# Mutations in an antibody Fv designed against a 4VR domain protein

The target is the 4-vinyl reductase 4VR domain-containing protein from Thermococcus paralvinellae.

Target sequence: MLEYSPSLRTLILRGAGYNLARRLIETGEIKDIDDLPKVFLNQKIGLLDIIDESFNRMKVNIYECMSCYKAPLIGRTLCDFEAGLIQGVMEKLIGKNITRELYCWGLGNSFCGFEVIFE

Starting Fv, numbered sequentially along each chain: VH: QVHLVQSGAEVKKPGASVKVSCKASGYNVTDYFMHWVRQAPGQRLEWMGWIRLETGTTRYSQKFQDRVTITRDTSASTAYMELSSLRSEDTAVYYCALSNSVSENYAMDIWGQGTMVTVSS VL: DIVMTQSPDSLAVSLGERATINCKSSQNLLDDTDGKNPLAWYQQKPGQPPKLLFYWASNRYSGVPDRFSGSGSGTDFTLTISSLQAEDVAVYYCHQYRILPLTFGGGTKVEIK

Predicted structure:
Amino acid sequence: MLEYSPSLRTLILRGAGYNLARRLIETGEIKDIDDLPKVFLNQKIGLLDIIDESFNRMKVNIYECMSCYKAPLIGRTLCDFEAGLIQGVMEKLIGKNITRELYCWGLGNSFCGFEVIFE
Amino acid sequence: QVHLVQSGAEVKKPGASVKVSCKASGYNVTDYFMHWVRQAPGQRLEWMGWIRLETGTTRYSQKFQDRVTITRDTSASTAYMELSSLRSEDTAVYYCALSNSVSENYAMDIWGQGTMVTVSS
Amino acid sequence: DIVMTQSPDSLAVSLGERATINCKSSQNLLDDTDGKNPLAWYQQKPGQPPKLLFYWASNRYSGVPDRFSGSGSGTDFTLTISSLQAEDVAVYYCHQYRILPLTFGGGTKVEIK
């Protein structure tokens, strides 16, 4: 198995998250933003909370995130799959956006935090 | 110049629903959020929710989440707010207002004239 | 929710004198992503919808007379009318649009003394 570079690993994981988002929208499991906490829990991704929402951006936290929960401090973010999933869901529900991970267990935090910025 | 014209005053009984319309005239408003804000007599303004007119995507105040529905008809340049399970404390003037989604000014700068909804037995 | 608290509730000012209205938010409104305070001021006269006076705390909306000024940052904001005129009798509201739900202050009624 080839060892992935950080940028290739990020692309693969974000793509996988985006594909799950597309499937969840297509099956009707996600119909609006208020479905997200329940769906993320049911998919065993983590405990999702939307904490700061404004006109063109929001902040999303995931607690006990499957990708990084209790990960050691390694100086980088680990939740590219969740970033792709959030970006894909928000794209379908609201619009084109950039989702990036700002906080992570890999950075020393006790949760995963994402910023969603809409066009 | 964009103008918002709302439907006329309503008198309703407790338990009924009301649907208030807000028609935009002047030009295309797809680059706007349409807000609904109410004001009970002598009280402060209370934000109920918005609809992003381009996409139809809505966000509601948690207080109203279970009772309010905001929709739009882009072909008629009209938005609607429906409030169900009315109570006497829902007696208020209901305003529609626009904020621009593409300018840096997200403040509500264009307001409808208001619609009085009275809920009484 | 961000609670917006205005003071005073009511203010009586002689014609030509300064009126000062304060607004305090329960949370810091200064947005670290753009350095702006999403705080607006509205004027409302009886039977009329609110009219926008200021956005981003200090940016004057089109058509607002020069005697009005908005200032402040973070949690403390001020609307000032440098020389009160008869047409300025109204209720004034501050409004935050940083975080949903959007919230308004309780209002300050300005009257002629």
């Amino acid at each position: 198995m080839l060892e992935y570079s950080p940028s290739l690993r990020t692309l693969i994981l974000r793509g996988a998250g985006y594909n799950l988002a597309r499937r969840l929208i297509e099956t009707g499991e996600i119909k609006d933003i208020d479905d997200l906490p329940k769906v993320f829990l049911n998919q065993k991704i983590g405990l999702l909370d939307i904490i700061d929402e404004s006109f063109n951006r929001m902040k999303v936290n995931i607690y006990e995130c499957m990708s990084c929960y209790k990960a050691p401090l390694i100086g980088r973010t680990l939740c590219d799959f969740e970033a792709g999933l959030i970006q894909g869901v928000m794209e379908k529900l609201i619009g084109k956006n950039i989702t990036r991970e700002l906080y992570c267990w890999g950075l020393g935090n006790s949760f995963c935090g994402f910023e969603v910025i809409f066009e | 110049q964009v103008h918002l014209v709302q439907s006329g005053a309503e008198v309703k009984k407790p338990g009924a629903s009301v649907k208030v319309s807000c028609k935009a005239s002047g030009y295309n408003v797809t680059d706007y959020f349409m807000h609904w804000v109410r004001q009970a007599p002598g009280q402060r303004l209370e934000w109920m929710g918005w609809i992003r007119l381009e996409t139809g995507t809505t966000r509601y105040s948690q207080k109203f989440q279970d009772r309010v529905t905001i929709t739009r008809d882009t072909s008629a340049s009209t938005a609607y707010m429906e409030l169900s399970s009315l109570r006497s404390e829902d007696t208020a003037v209901y305003y529609c207002a626009l904020s621009n989604s593409v300018s840096e000014n997200y403040a509500m700068d264009i307001w409808g004239q208001g619609t009085m909804v009275t809920v009484s037995s | 929710d961000i609670v917006m608290t205005q003071s005073p509730d009511s203010l009586a000012v002689s014609l030509g004198e300064r009126a000062t209205i304060n607004c305090k938010s329960s949370q810091n409104l200064l947005d670290d992503t753009d350095g702006k305070n999403p705080l607006a001021w509205y004027q409302q006269k009886p039977g009329q919808p609110p009219k926008l006076l200021f956005y981003w705390a200090s940016n004057r909306y089109s058509g607002v007379p020069d005697r009005f000024s908005g200032s402040g940052s973070g949690t403390d904001f001020t609307l000032t009318i440098s020389s009160l005129q008869a047409e300025d009798v109204a209720v004034y509201y501050c409004h935050q649009y940083r975080i949903l739900p959007l919230t308004f202050g309780g209002g300050t009624k300005v009257e002629i003394k």

All structures and binding outcomes here are computed predictions rather than measurements.

## 1. Light I99S

Light I99, in CDR-L3, packs against D52 on a target strand. The I99S variant looks like a better predicted binder than the starting design and becomes the running best. The serine hydrogen-bonds to D52, whose carboxylate probably prefers a hydroxyl neighbor to a hydrocarbon.

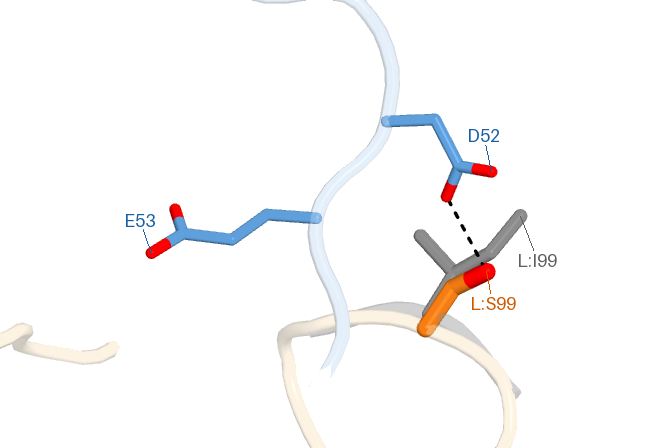
Light I99S beside target D52 and E53, with the old side chain gray, the new one orange and target residues blue. These views use one predicted model apiece and draw its polar contacts as dashes; some don't hold up in repeat predictions, and the text doesn't count them.

## 2. Light S99V

Valine replaces light S99, the new hydrogen-bond partner of target D52. Introducing S99V is predicted to lower binding, so serine stays. Valine only packs against D52, and light R98 loses its salt bridge to that residue, although heavy Y106 gains contact with target N56. Both branched hydrophobic residues trail serine, suggesting that polarity matters here.

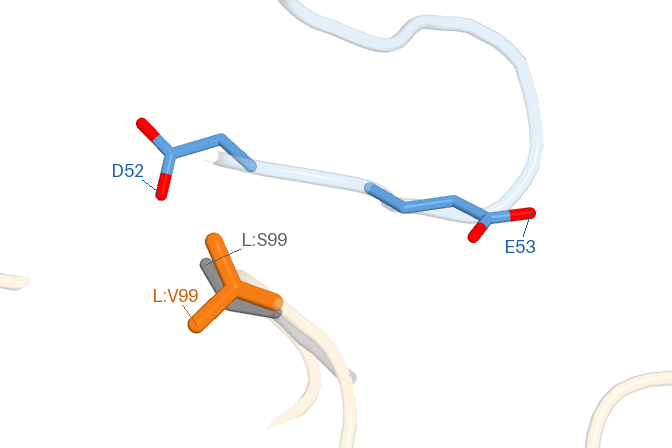
Light S99V beside target D52 and E53.

## 3. Heavy R59T

Heavy R59, in CDR-H2, packs against target I33 and E53 and forms salt bridges with D34 and E53. When R59T is modeled, the complex is strongly destabilized, and the mutation is dropped. No reliable binding arrangement emerges. Threonine presumably lacks both the reach and the charge to bridge these acidic residues.

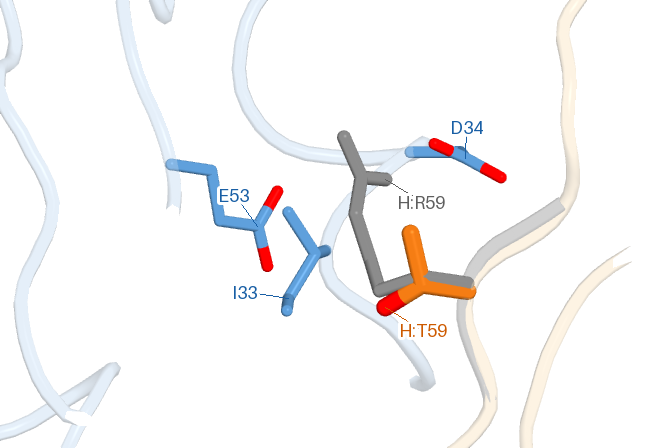
Heavy R59T laid onto the earlier design's pose, with target I33, D34 and E53.

## 4. Heavy S99P and light L100K

Heavy S99, in CDR-H3, grazes target F55. Light L100, in CDR-L3, packs against target E53 and shares a backbone hydrogen bond with it. The double variant looks like a much worse predicted binder than the running best and is discarded. Its placement on the target is too uncertain to read contacts from, and neither mutation can be singled out.

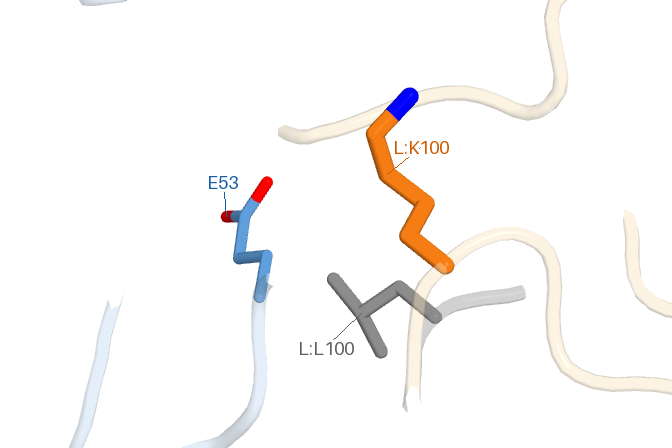
Light L100K beside target E53.

## 5. Heavy S103D and light L100K

The same mutation of light L100, beside target E53, is now paired with one at heavy S103, a CDR-H3 residue without stable target contact. Introducing both is expected to lower binding, and neither is kept. Heavy D103 also lacks stable contact, while heavy R52 loses its hydrogen bond to the target F55 backbone. Light K100 retains leucine's contacts but gains no salt bridge with E53, so its charge brings no evident benefit. Its own effect remains unresolved.

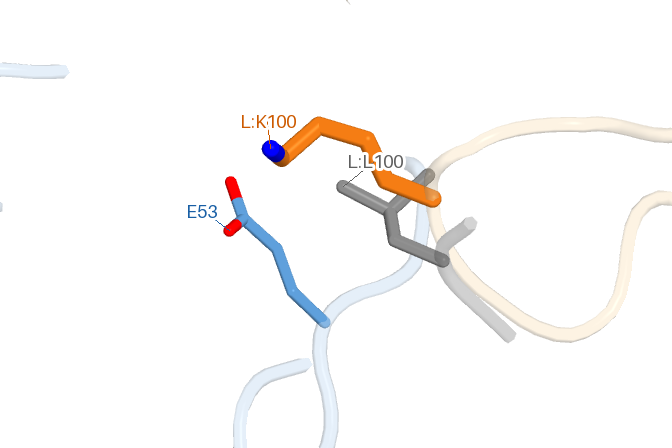
Light L100K with target E53.

## 6. Heavy D31K, heavy S99P and light L102Y

Heavy D31, in CDR-H1, has no lasting target contact, while heavy S99 and light L102, in CDR-L3, only brush target F55. When the three mutations are modeled, the complex is stabilized, and this design becomes the running best.

Light Y102 hydrogen-bonds to target S54 and the F55 backbone, whereas heavy K31 and P99 make no stable contact. Heavy W50 now packs against S54, and heavy R52 and T55 hydrogen-bond to the backbones of target I94 and L93, respectively. Heavy F33, H35 and R52 lose contacts with F55. Tyrosine's reach and hydroxyl offer a plausible explanation, but the mutations are not separated. Heavy P99 is at least tolerated in this combination.

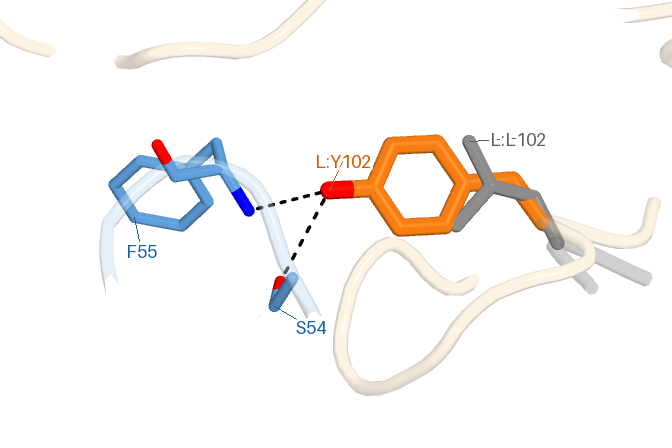
Light L102Y beside target S54 and F55.

## 7. Heavy S101E and light T33V

Heavy S101, in CDR-H3, has no stable target contact, and light T33, in CDR-L1, now lies at the fringe of target R57 and E115. The double variant looks like a better predicted binder than the running best and replaces it. Light V33 packs against target N56, R57 and I117, and light D31 and D34 gain hydrogen bonds to N56. Exchanging a hydroxyl for a methyl may help seat the loop against I117. Heavy E101 makes no stable contact, though an indirect contribution cannot be excluded.

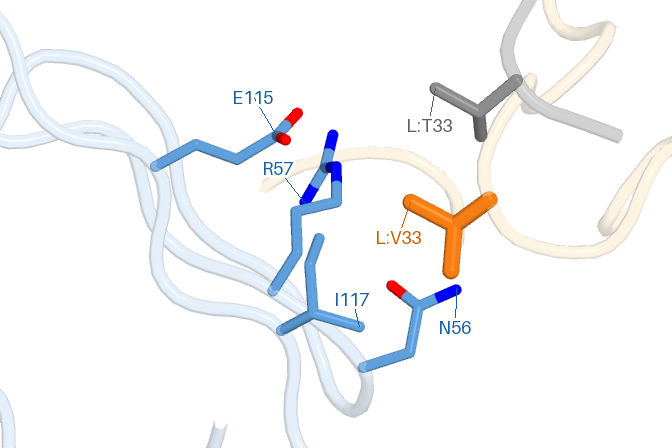
Light T33V among target N56, R57, E115 and I117.

## 8. Heavy T57I

Heavy T57, in CDR-H2, packs against the target's helical residues I33 and L93 and hydrogen-bonds to the L93 backbone. Introducing T57I is predicted to lower binding sharply, so threonine stays. Isoleucine contacts target D32 instead. Heavy T55 loses its hold on L93, and heavy R52 trades its hydrogen bond to target I94 for packing. A larger side chain without a hydroxyl appears to unseat this part of the loop.

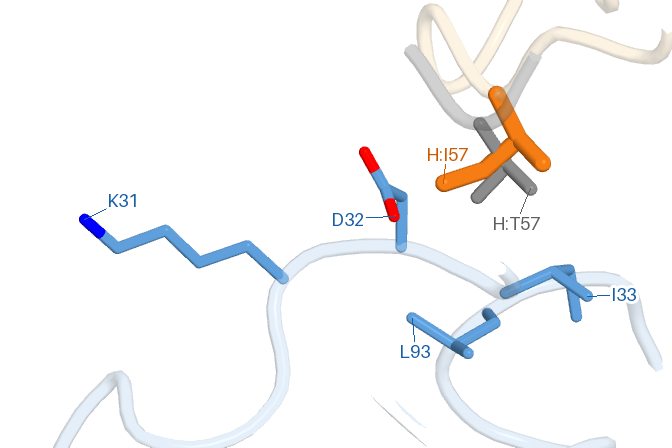
Heavy T57I among target K31, D32, I33 and L93.

## 9. Heavy T57V, light D31E and light D34T

Heavy T57 holds target I33 and L93, while light D31 and D34, in CDR-L1, hydrogen-bond to target N56. When the three mutations are modeled, the complex is greatly destabilized, and none is retained. Heavy V57 preserves the packing but cannot donate threonine's hydrogen bond. Light E31 leaves N56 for a salt bridge with target R57, and light T34 scarcely reaches N56. The new charge pair apparently cannot offset the lost hydrogen bonds, although each mutation's share is unknown.

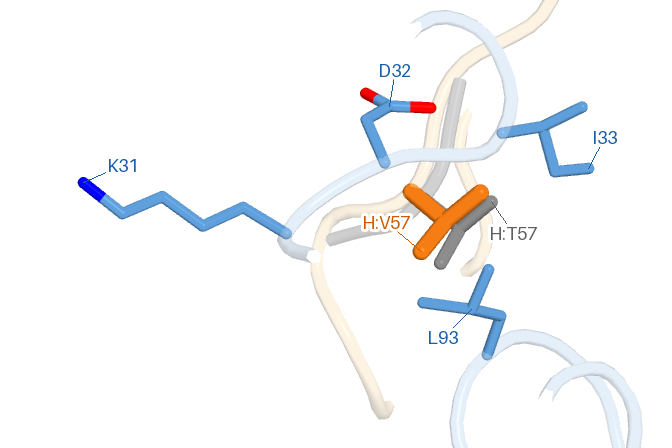
Heavy T57V among target K31, D32, I33 and L93.

## 10. Heavy T57S and heavy Y106F

The mutations fall at heavy T57, against target I33 and L93, and heavy Y106, which packs against target F55 from CDR-H3. This variant looks like a far worse predicted binder than the running best and is set aside. Heavy F106 still packs against F55, but heavy S57 only skims target L93 and I94. Heavy T55 loses L93, heavy T58 loses its backbone hydrogen bond to target D32, and light R98 approaches the like-charged target K59. Threonine's methyl may be needed to position its hydroxyl, though Y106F could also contribute.

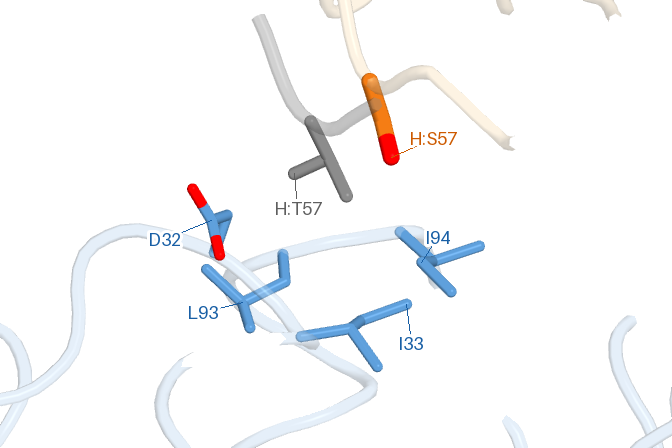
Heavy T57S among target D32, I33, L93 and I94.

## 11. Heavy G56S and heavy Y106W

Heavy G56, in CDR-H2, lightly touches target D32, and heavy Y106 rests against target F55. Introducing both mutations is expected to lower binding, leaving the running best unchanged. Heavy W106 keeps the F55 contact, while heavy S56 has no stable partner. Heavy T57 stops packing against target L93, and the hydrogen bonds from heavy R52 to target I94 and from the heavy T58 backbone to D32 disappear. These losses cluster in CDR-H2, hinting that its shape depends on glycine, but tryptophan's bulk may also matter.

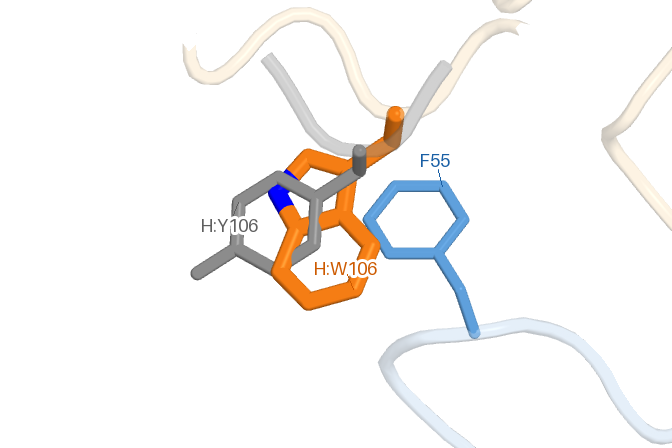
Heavy Y106W beside target F55.

## 12. Heavy Y106L

Leucine alone replaces heavy Y106, whose ring packs against target F55. When Y106L is modeled, the complex is severely destabilized, so tyrosine is kept. The variant finds no dependable pose. Since phenylalanine and tryptophan both preserve the contact, F55 probably needs a broad aromatic face that leucine cannot supply.

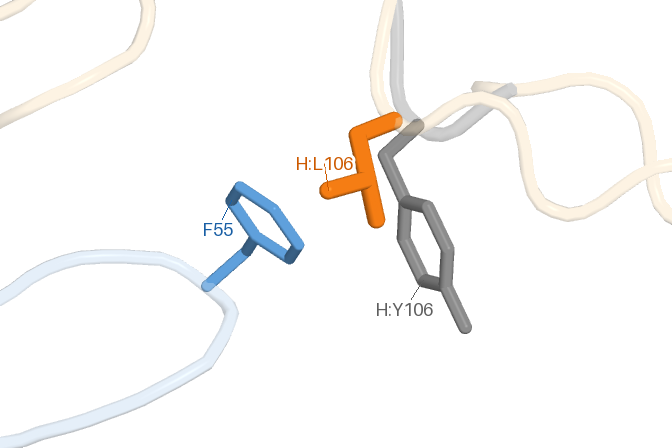
Heavy Y106L laid onto the earlier design's pose, with target F55.

## 13. Light D31S and light V33W

Light D31 hydrogen-bonds to target N56, and light V33 packs against target N56, R57 and I117. The double variant looks like a worse predicted binder than the running best and is not carried forward. Light W33 retains only I117, and light S31 just grazes R57. Light D34 loses its hydrogen bond to N56, and the light Y97 and R98 backbones lose theirs to target S54. The large indole may push the light chain away, the shorter reach of serine may loosen it, or both.

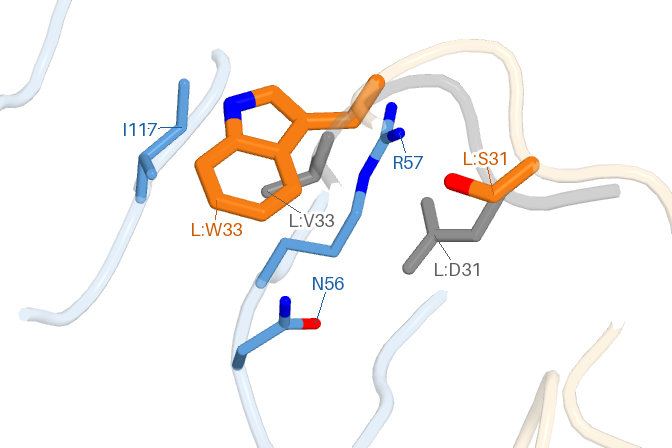
Light V33W and D31S beside target N56, R57 and I117.

## 14. Heavy K31R and heavy T57G

Heavy K31 has no stable target contact, whereas heavy T57 engages target I33 and L93. Introducing both mutations is predicted to lower binding substantially, and neither is adopted. Neither new residue holds a target contact. Heavy T58 loses its hydrogen bonds to target D32, the light Y97 backbone loses its bond to target S54, and light R98 nears the positively charged target K59. Removal of the threonine side chain is the likelier cause, given the other results at this position, but it is not isolated.

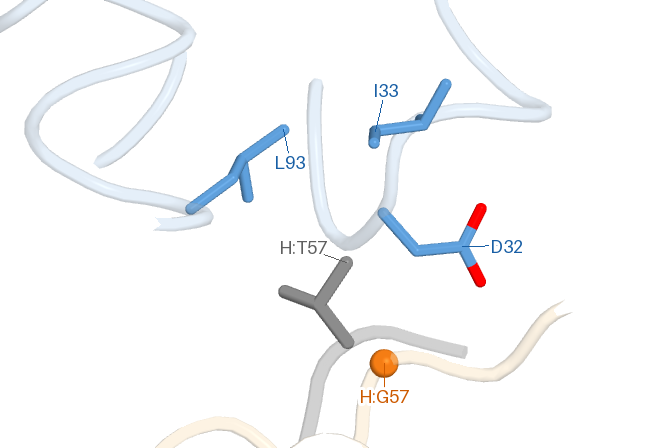
Heavy T57G among target D32, I33 and L93.

## Best design

Design 7 is the best overall, with a confidently modeled interface and far better predicted binding than the start. It carries heavy D31K, S99P and S101E, and light T33V, I99S and L102Y.

Final sequence: VH: QVHLVQSGAEVKKPGASVKVSCKASGYNVTKYFMHWVRQAPGQRLEWMGWIRLETGTTRYSQKFQDRVTITRDTSASTAYMELSSLRSEDTAVYYCALPNEVSENYAMDIWGQGTMVTVSS VL: DIVMTQSPDSLAVSLGERATINCKSSQNLLDDVDGKNPLAWYQQKPGQPPKLLFYWASNRYSGVPDRFSGSGSGTDFTLTISSLQAEDVAVYYCHQYRSLPYTFGGGTKVEIK

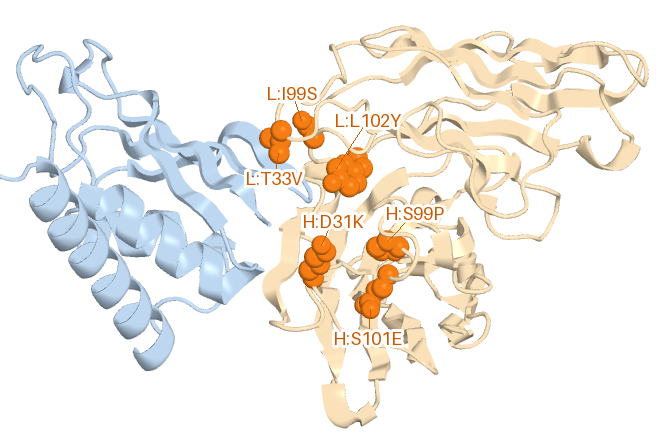
The final complex, with the target pale blue, the binder pale orange and side chains that differ from the start as orange spheres.

## What the target wants

The predictions favor a long, positive side chain at heavy 59 to bridge target D34 and E53, an aromatic ring at heavy 106 against target F55, and a small hydroxyl at light 99 for target D52. At heavy 57 they favor threonine, which combines packing against target I33 and L93 with a backbone-directed hydrogen bond. Every design replacing it fares far worse.

With less certainty, because the mutations come in groups, they favor tyrosine at light 102 for target S54 and F55, a compact hydrophobic residue at light 33 near target I117, and aspartates at light 31 and 34 for target N56. Glycine at heavy 56 and leucine at light 100 are also best left in place.

The changes to avoid are those that shorten and neutralize heavy R59, remove the ring at heavy 106, put a branched hydrocarbon at light 99 or disturb the hydrogen bonds of CDR-H2.